The starting design is a 93-residue minibinder that lies against its target, an HTH marR-type domain-containing protein, using its first and third helices.

Target sequence: MVSALLTASRLLVAVSARSLAAVEESLTLPQFRMLVVLDGRGPLSLSGLAAELEVQPSTAMRMIDRLVTAGMVARGVSAEDRRTSVISLTKDGRRIVREATDRRRQEIARIVEAMPPGQRRHLIDALQAFTEAGGEPAVPNGVHAHANW

Starting design: SDAYLEVIRHLGELYEEHVIDMINRKVNKSDDPFVKELGDKKKEQVRQAFRRFRAAVDRDPPRAKEALQGFIAEADDIFFDFVDKVKEHKRNQ

A model of the two together, with the target as the first chain:
Amino acid sequence: MVSALLTASRLLVAVSARSLAAVEESLTLPQFRMLVVLDGRGPLSLSGLAAELEVQPSTAMRMIDRLVTAGMVARGVSAEDRRTSVISLTKDGRRIVREATDRRRQEIARIVEAMPPGQRRHLIDALQAFTEAGGEPAVPNGVHAHANW
Amino acid sequence: SDAYLEVIRHLGELYEEHVIDMINRKVNKSDDPFVKELGDKKKEQVRQAFRRFRAAVDRDPPRAKEALQGFIAEADDIFFDFVDKVKEHKRNQ
């Protein structure tokens, strides 16, 4: 059981890394996860981003600085409180999230299509149960799976 | 708990491979000996950071998740330093 899961995780990480590299070679997977969080949740403060990513605020700040320089995020002020600074995706940042996610989805779809049809539903049910047991939220139909990167 | 530690170690291994591969891709796009030599140095720094992570997990298992997060951040910093130094070298040519 555990060995099979570790093998599957290696495949999924490889798919994610290739999909990102095809779009932008200078991003790390943690930086890309920050972009994905911003795409799904909208603008967030530094502390909100650090909490969501489960990293130290100093780590999040360094990631943000590099993403600002790369033109993928921008610093601004909250629409709700103009004294509060927030981080938001730029058009380029959103494009990278969408393109990398589309590539990953296509590759995963190809892998699933190579599976025996009778086993596809069993896989979906087992993965959903596994992610819920691990504390990850379920991904609704129609939502990009990359929200759980 | 032993299964949890195996997952943490596995995630560290995957991340080490990923960062080394990112460095390799940038090295392979260049004919400049400076970039190749710097890339070799940075890859070794990533490998050493990984070994410290593994030792930390063995020494203090309850803090294994923190050790993993620290390794990931350190490996990213090594990669960014590589990118910055390559850019600086190119500007000085």

Binder helix 1 runs along the target's helix from L6 to A17 and reaches the region from E25 to P30. Binder helix 3 meets the target's loop at S26 and T28, and forms salt bridges with target E54, R62 and R66. All structures and outcomes here come from a model's prediction of the interface, and none from a lab measurement. Each candidate mutates the binder and is compared with the running best, which at first is the starting design.

F80->H, in helix 3, comes out about level in the prediction. The phenylalanine rests against target T28, Q31 and R66, whereas histidine keeps R66, loses T28 and hydrogen-bonds to Q31. The new bond may offset the lost packing at this fairly polar site. F80 stays.

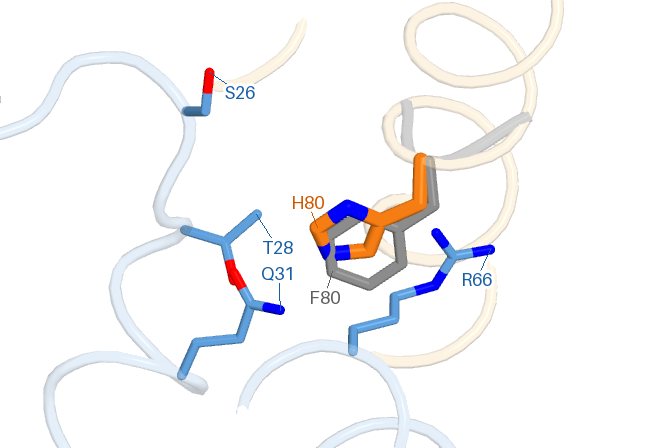
F80->H beside target T28, Q31 and R66, with the old side chain gray, the new one orange and target residues blue. Dashes in these pictures mark polar contacts in a single prediction; some don't hold up in repeat predictions, and the text doesn't count them.

H10->F, in helix 1, underperforms in silico. Histidine packs against target L6 and hydrogen-bonds to both the L6 backbone and S9. Phenylalanine packs against L6 and R10, but its ring has no polar atoms to make those bonds, which probably accounts for the loss. H10 is kept.

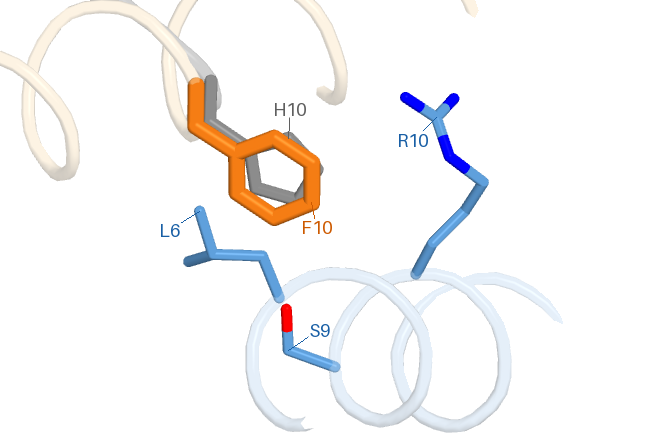
H10->F with target L6, S9 and R10.

F79->Y, in helix 3, is a poorer predicted binder. F79 lies against the target's loop at S26 and T28. The tyrosine version has no reliable pose, so there are no new contacts to explain why an added hydroxyl is costly. The starting design remains the running best.

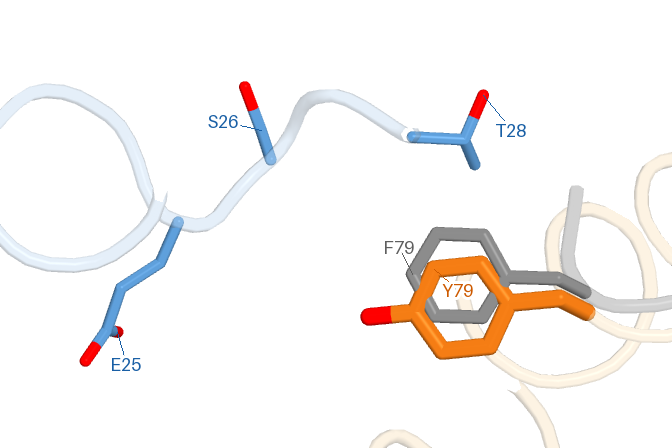
F79->Y with target E25, S26 and T28.

H18->Y, in helix 1, outperforms the starting design in silico. Histidine packs against target A17 and L29. Tyrosine keeps both, extends to T28 and hydrogen-bonds to the L29 backbone. The longer aromatic side chain seems to suit a site that offers nonpolar surface next to an available backbone group. This candidate becomes the running best.

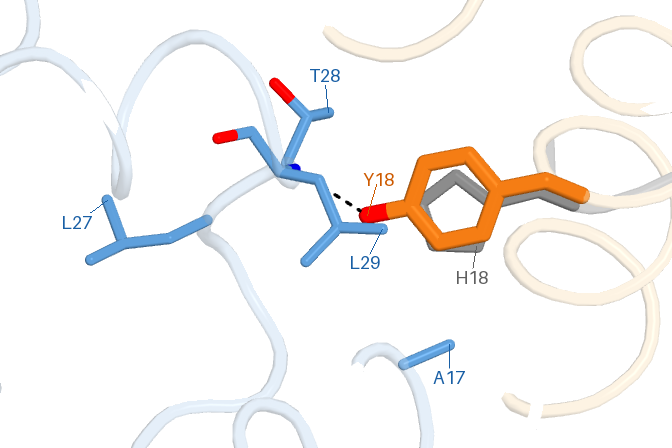
H18->Y with target A17, T28 and L29.

With K26->R, in helix 1, the prediction is essentially unchanged. Lysine hydrogen-bonds to target S26, while arginine bonds to the backbone of target E25. One long, positive side chain replaces another in what looks like an even trade, and the mutation is not carried forward.

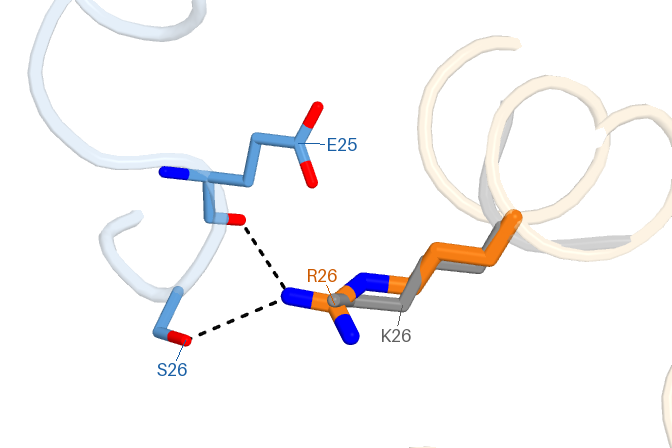
K26->R with target E25 and S26.

K87->E, in helix 3, performs about the same in silico. Neither side chain makes a lasting contact with the target, which is probably why even a charge reversal goes unnoticed. K87 stays.

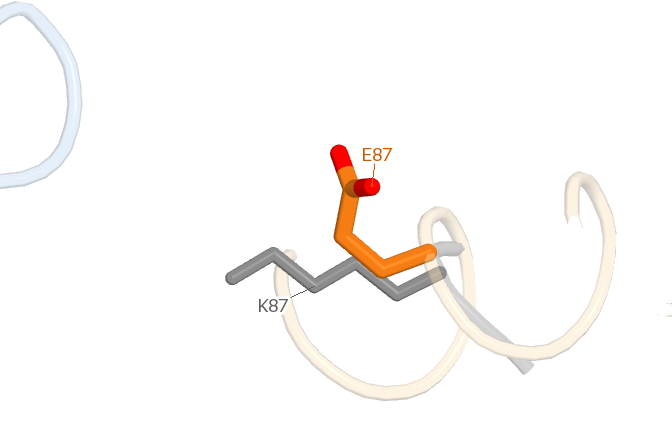
K87->E, with no target residue near enough to be drawn.

K26->F comes out ahead in the prediction. The lysine's hydrogen bond to target S26 gives way to a ring packed against target E25, and the neighboring binder residue R25 now packs against target A21. Although glutamate is charged at its tip, its carbon stem offers a surface that a flat ring can cover. That packing, together with the neighbor's new contact, appears to be worth more than the bond. The running best now carries Y18 and F26.

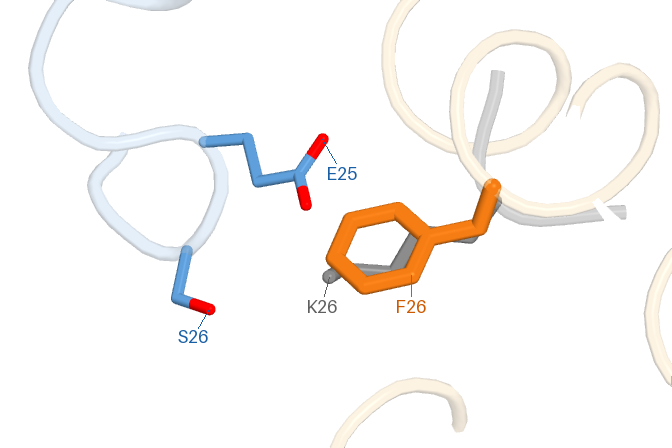
K26->F with target E25 and S26.

M22->Y, in helix 1, is a much poorer predicted binder. In the running best, methionine only grazes target E25 and L27. Tyrosine packs against E25, L27 and T28 and hydrogen-bonds to the backbone of E25 and L27. These richer contacts do not explain the outcome. A bulky, rigid ring may be hard to fit so close to the loop, but that is a guess. M22 is kept.

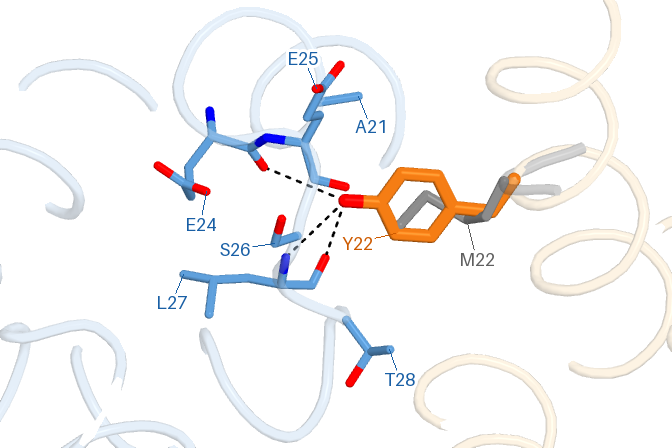
M22->Y with target E25, L27 and T28.

F26->N underperforms in silico. The small, polar asparagine has no stable contact in place of the ring's packing on target E25, and binder R25 loses target A21. Both contacts that arrived with phenylalanine leave with it, which supports the idea that they matter. F26 stays.

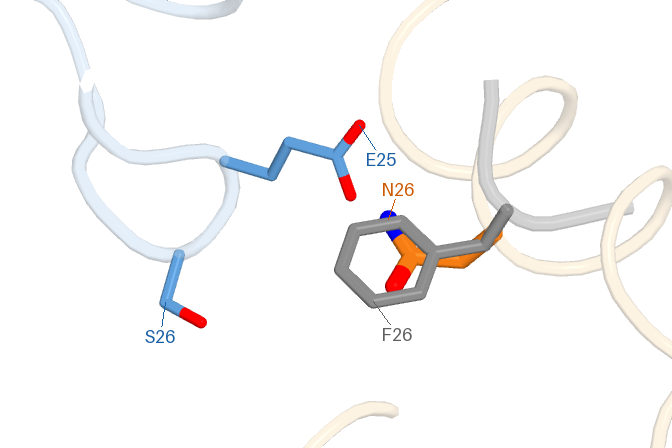
F26->N with target E25 and S26.

F79->L falls far behind in the prediction. Phenylalanine packs against target S26 and T28, while the leucine version cannot be placed with confidence. No structural explanation is available, though the result suggests that hydrophobicity alone is not enough here. The mutation is dropped.

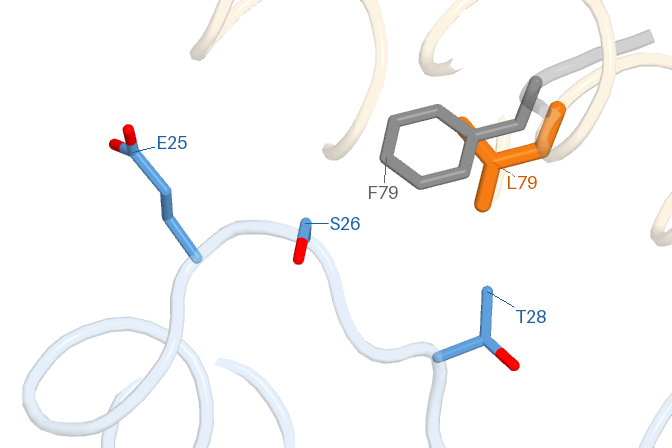
F79->L with target E25, S26 and T28.

F26->M is a poorer predicted binder. Methionine is nonpolar and fairly long, yet it fails to settle on target E25, and binder R25 again loses target A21. Taken with lysine, arginine and asparagine, this points to a preference for a flat, rigid ring at position 26. The running best is unchanged.

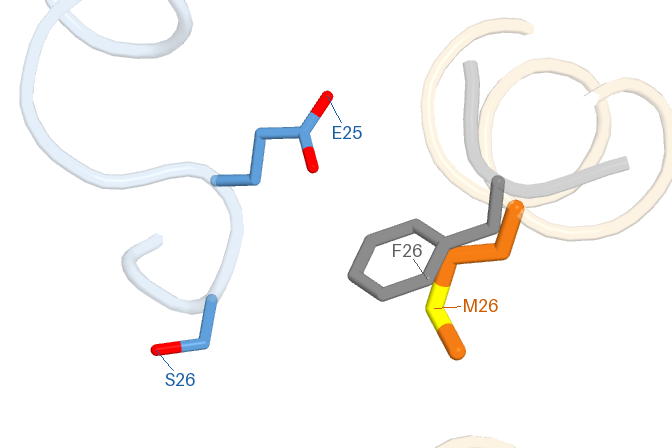
F26->M with target E25 and S26.

K29->Q, in helix 1, leaves the prediction about where it was. Lysine forms a salt bridge with target E25, which the neutral glutamine only brushes. The bridge seems to contribute little, as is common when charged groups can interact with water instead. K29 is retained.

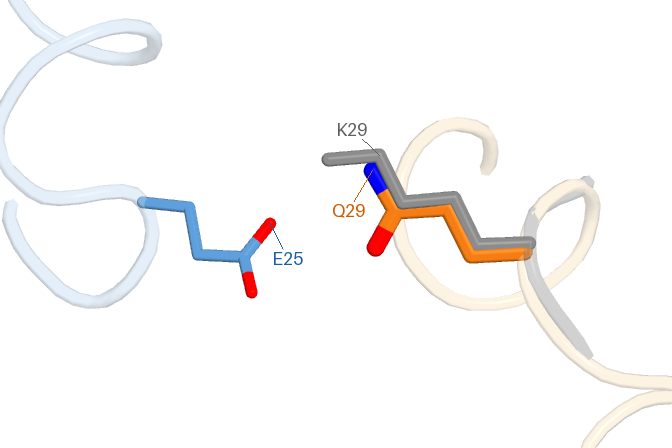
K29->Q with target E25.

L11->D, in helix 1, is a better predicted binder. Leucine has no persistent target contact, and aspartate only lightly touches W149 at the target's C-terminus. Nearby, binder L14 shifts its packing from target S9 to V13. The aspartate's own contact is too faint to explain the gain, so the benefit may be indirect, through a small change in how helix 1 sits. D11 joins Y18 and F26 in the running best.

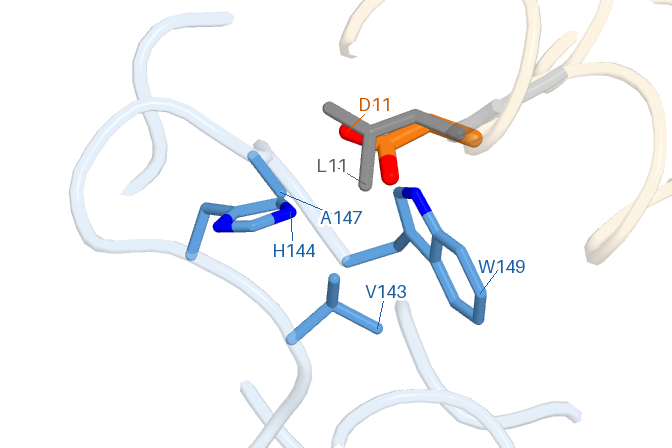
L11->D with target V143, H144, A147 and W149.

F79->Y, now tried on this background, comes out behind in the prediction again. This time the contacts can be read: tyrosine keeps target T28 and hydrogen-bonds to the backbone of target E25, but gives up the packing on S26. The new bond apparently does not make up for the plain ring's fit against the loop. F79 stays.

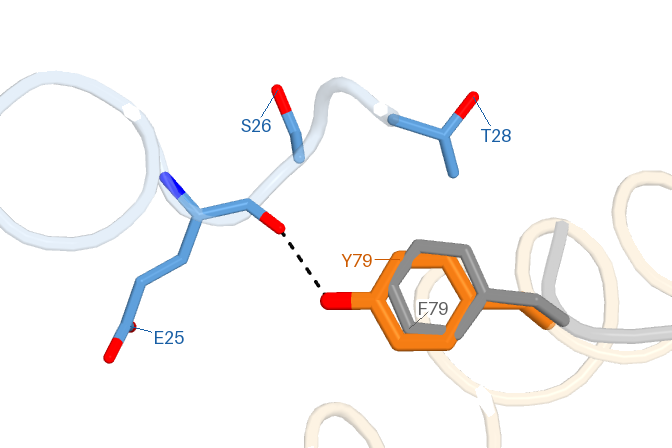
F79->Y with target E25, S26 and T28.

Y15->W, in helix 1, underperforms by a wide margin in silico. Tyrosine packs against target P30 and W149. Tryptophan keeps P30 but exchanges W149 for target L29 and H146. Binder D11 picks up target V143, while binder Y18 loses target T28. The larger ring may disturb both the target's tail and the seating of Y18. Y15 is kept.

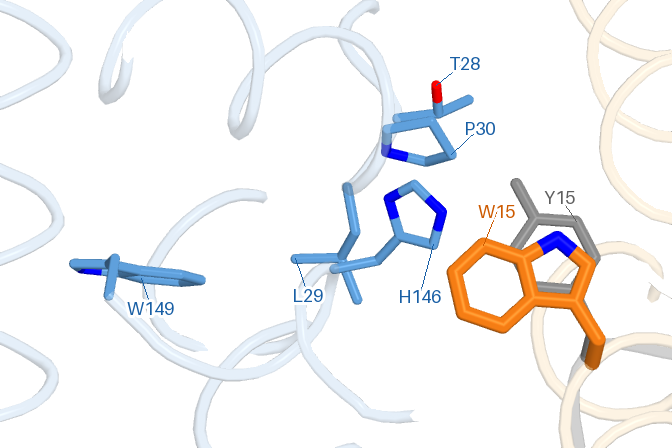
Y15->W with target L29, P30, H146 and W149.

Y18->E is a far poorer predicted binder. Glutamate still reaches target A17 and L29, but lacks the tyrosine's packing on T28 and its bond to the L29 backbone. Binder M22 gains contact with T28, and binder H10 loses its packing on target R10. Removing the ring and placing a charge against nonpolar side chains are both likely to be costly. Y18 stays.

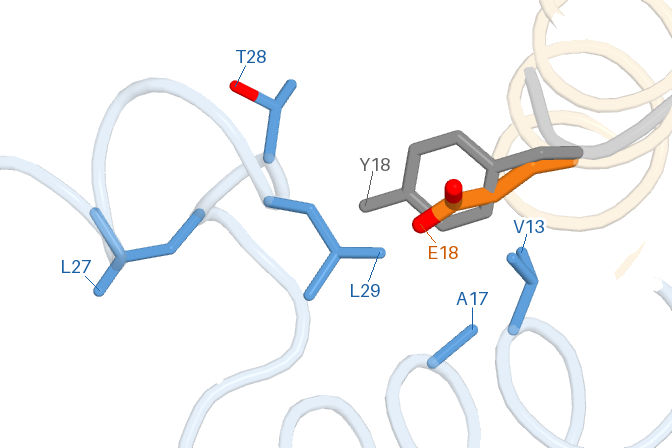
Y18->E with target A17, T28 and L29.

F79->S comes out far behind in the prediction. The small serine hardly reaches target T28 and leaves S26. Binder M22 makes new contacts with both, but binder F80 loses T28 and binder R25 loses target A21. With tyrosine and leucine also faring worse, the size and shape of phenylalanine seem to help seat both helices around this loop. The mutation is not kept.

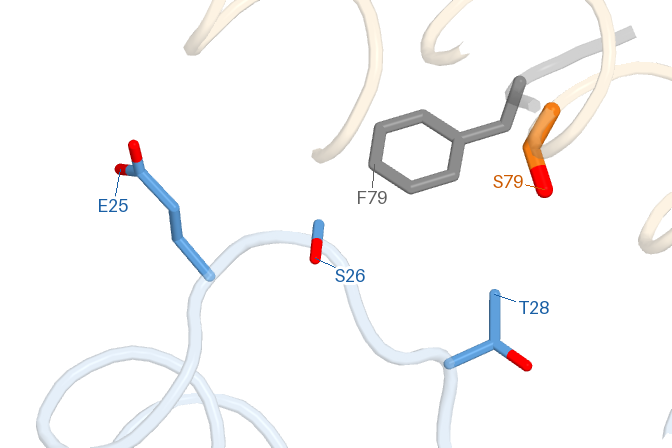
F79->S with target E25, S26 and T28.

L14->Y, in helix 1, underperforms in silico. Both side chains pack against target R10 and V13, so the larger one finds no new partner. Meanwhile binder H10 loses its hydrogen bond to the backbone of target L6. That bond also disappears with H10->F, and its loss is a plausible cause here too. L14 is retained.

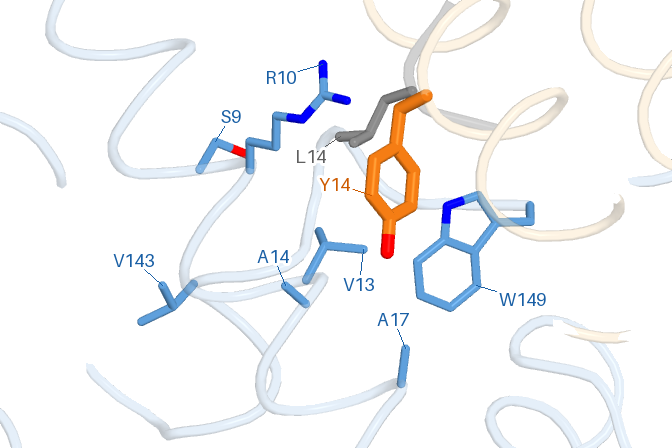
L14->Y with target S9, R10 and V13.

The best design overall carries H18->Y, K26->F and L11->D, all in helix 1. It is a far better predicted binder than the starting design, and its interface is modelled with confidence.

Final design: SDAYLEVIRHDGELYEEYVIDMINRFVNKSDDPFVKELGDKKKEQVRQAFRRFRAAVDRDPPRAKEALQGFIAEADDIFFDFVDKVKEHKRNQ

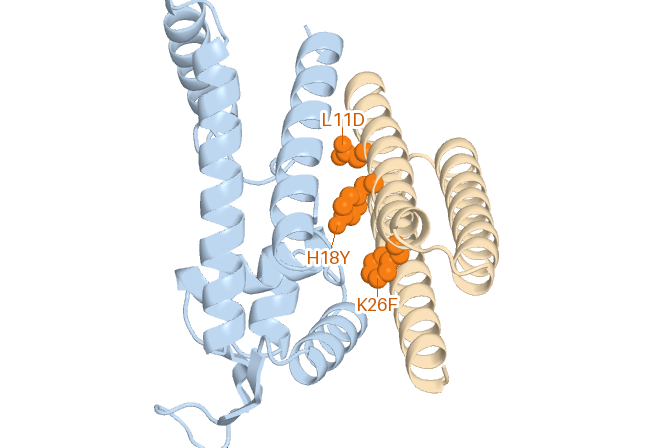
The whole final complex, with the target pale blue, the binder pale orange and the side chains that differ from the start as orange spheres.

For this target, the predictions favor aromatic side chains of the right shape around the stretch from E25 to P30. On the binder, that means phenylalanine at 79 against target S26 and T28, tyrosine at 18 to cover target A17, T28 and L29 and bond to the backbone, phenylalanine at 26 on target E25, and tyrosine at 15 against target P30 and W149. Along the target's first helix, they favor a hydrogen-bonding histidine at binder position 10 and leucine over tyrosine at 14. Aspartate is preferred to leucine at 11, for reasons that remain unclear.

Binder positions 29, 80 and 87 tolerate the mutations tried. The final model also pairs binder E17, K65, D77 and D84 with the oppositely charged target R10, E54, R62 and R66, and bonds binder D76 to target T28, but no candidate tests how much these contribute.

The predictions argue against bulkier side chains at binder positions 14, 15 and 22, against losing the hydrogen bonds at 10, and against replacing the rings at 18, 26 and 79 with non-aromatic residues. Even an added hydroxyl is disfavored at 79. Extra contacts alone are a poor guide, since a new side chain can gain them while the design as a whole becomes a poorer predicted binder.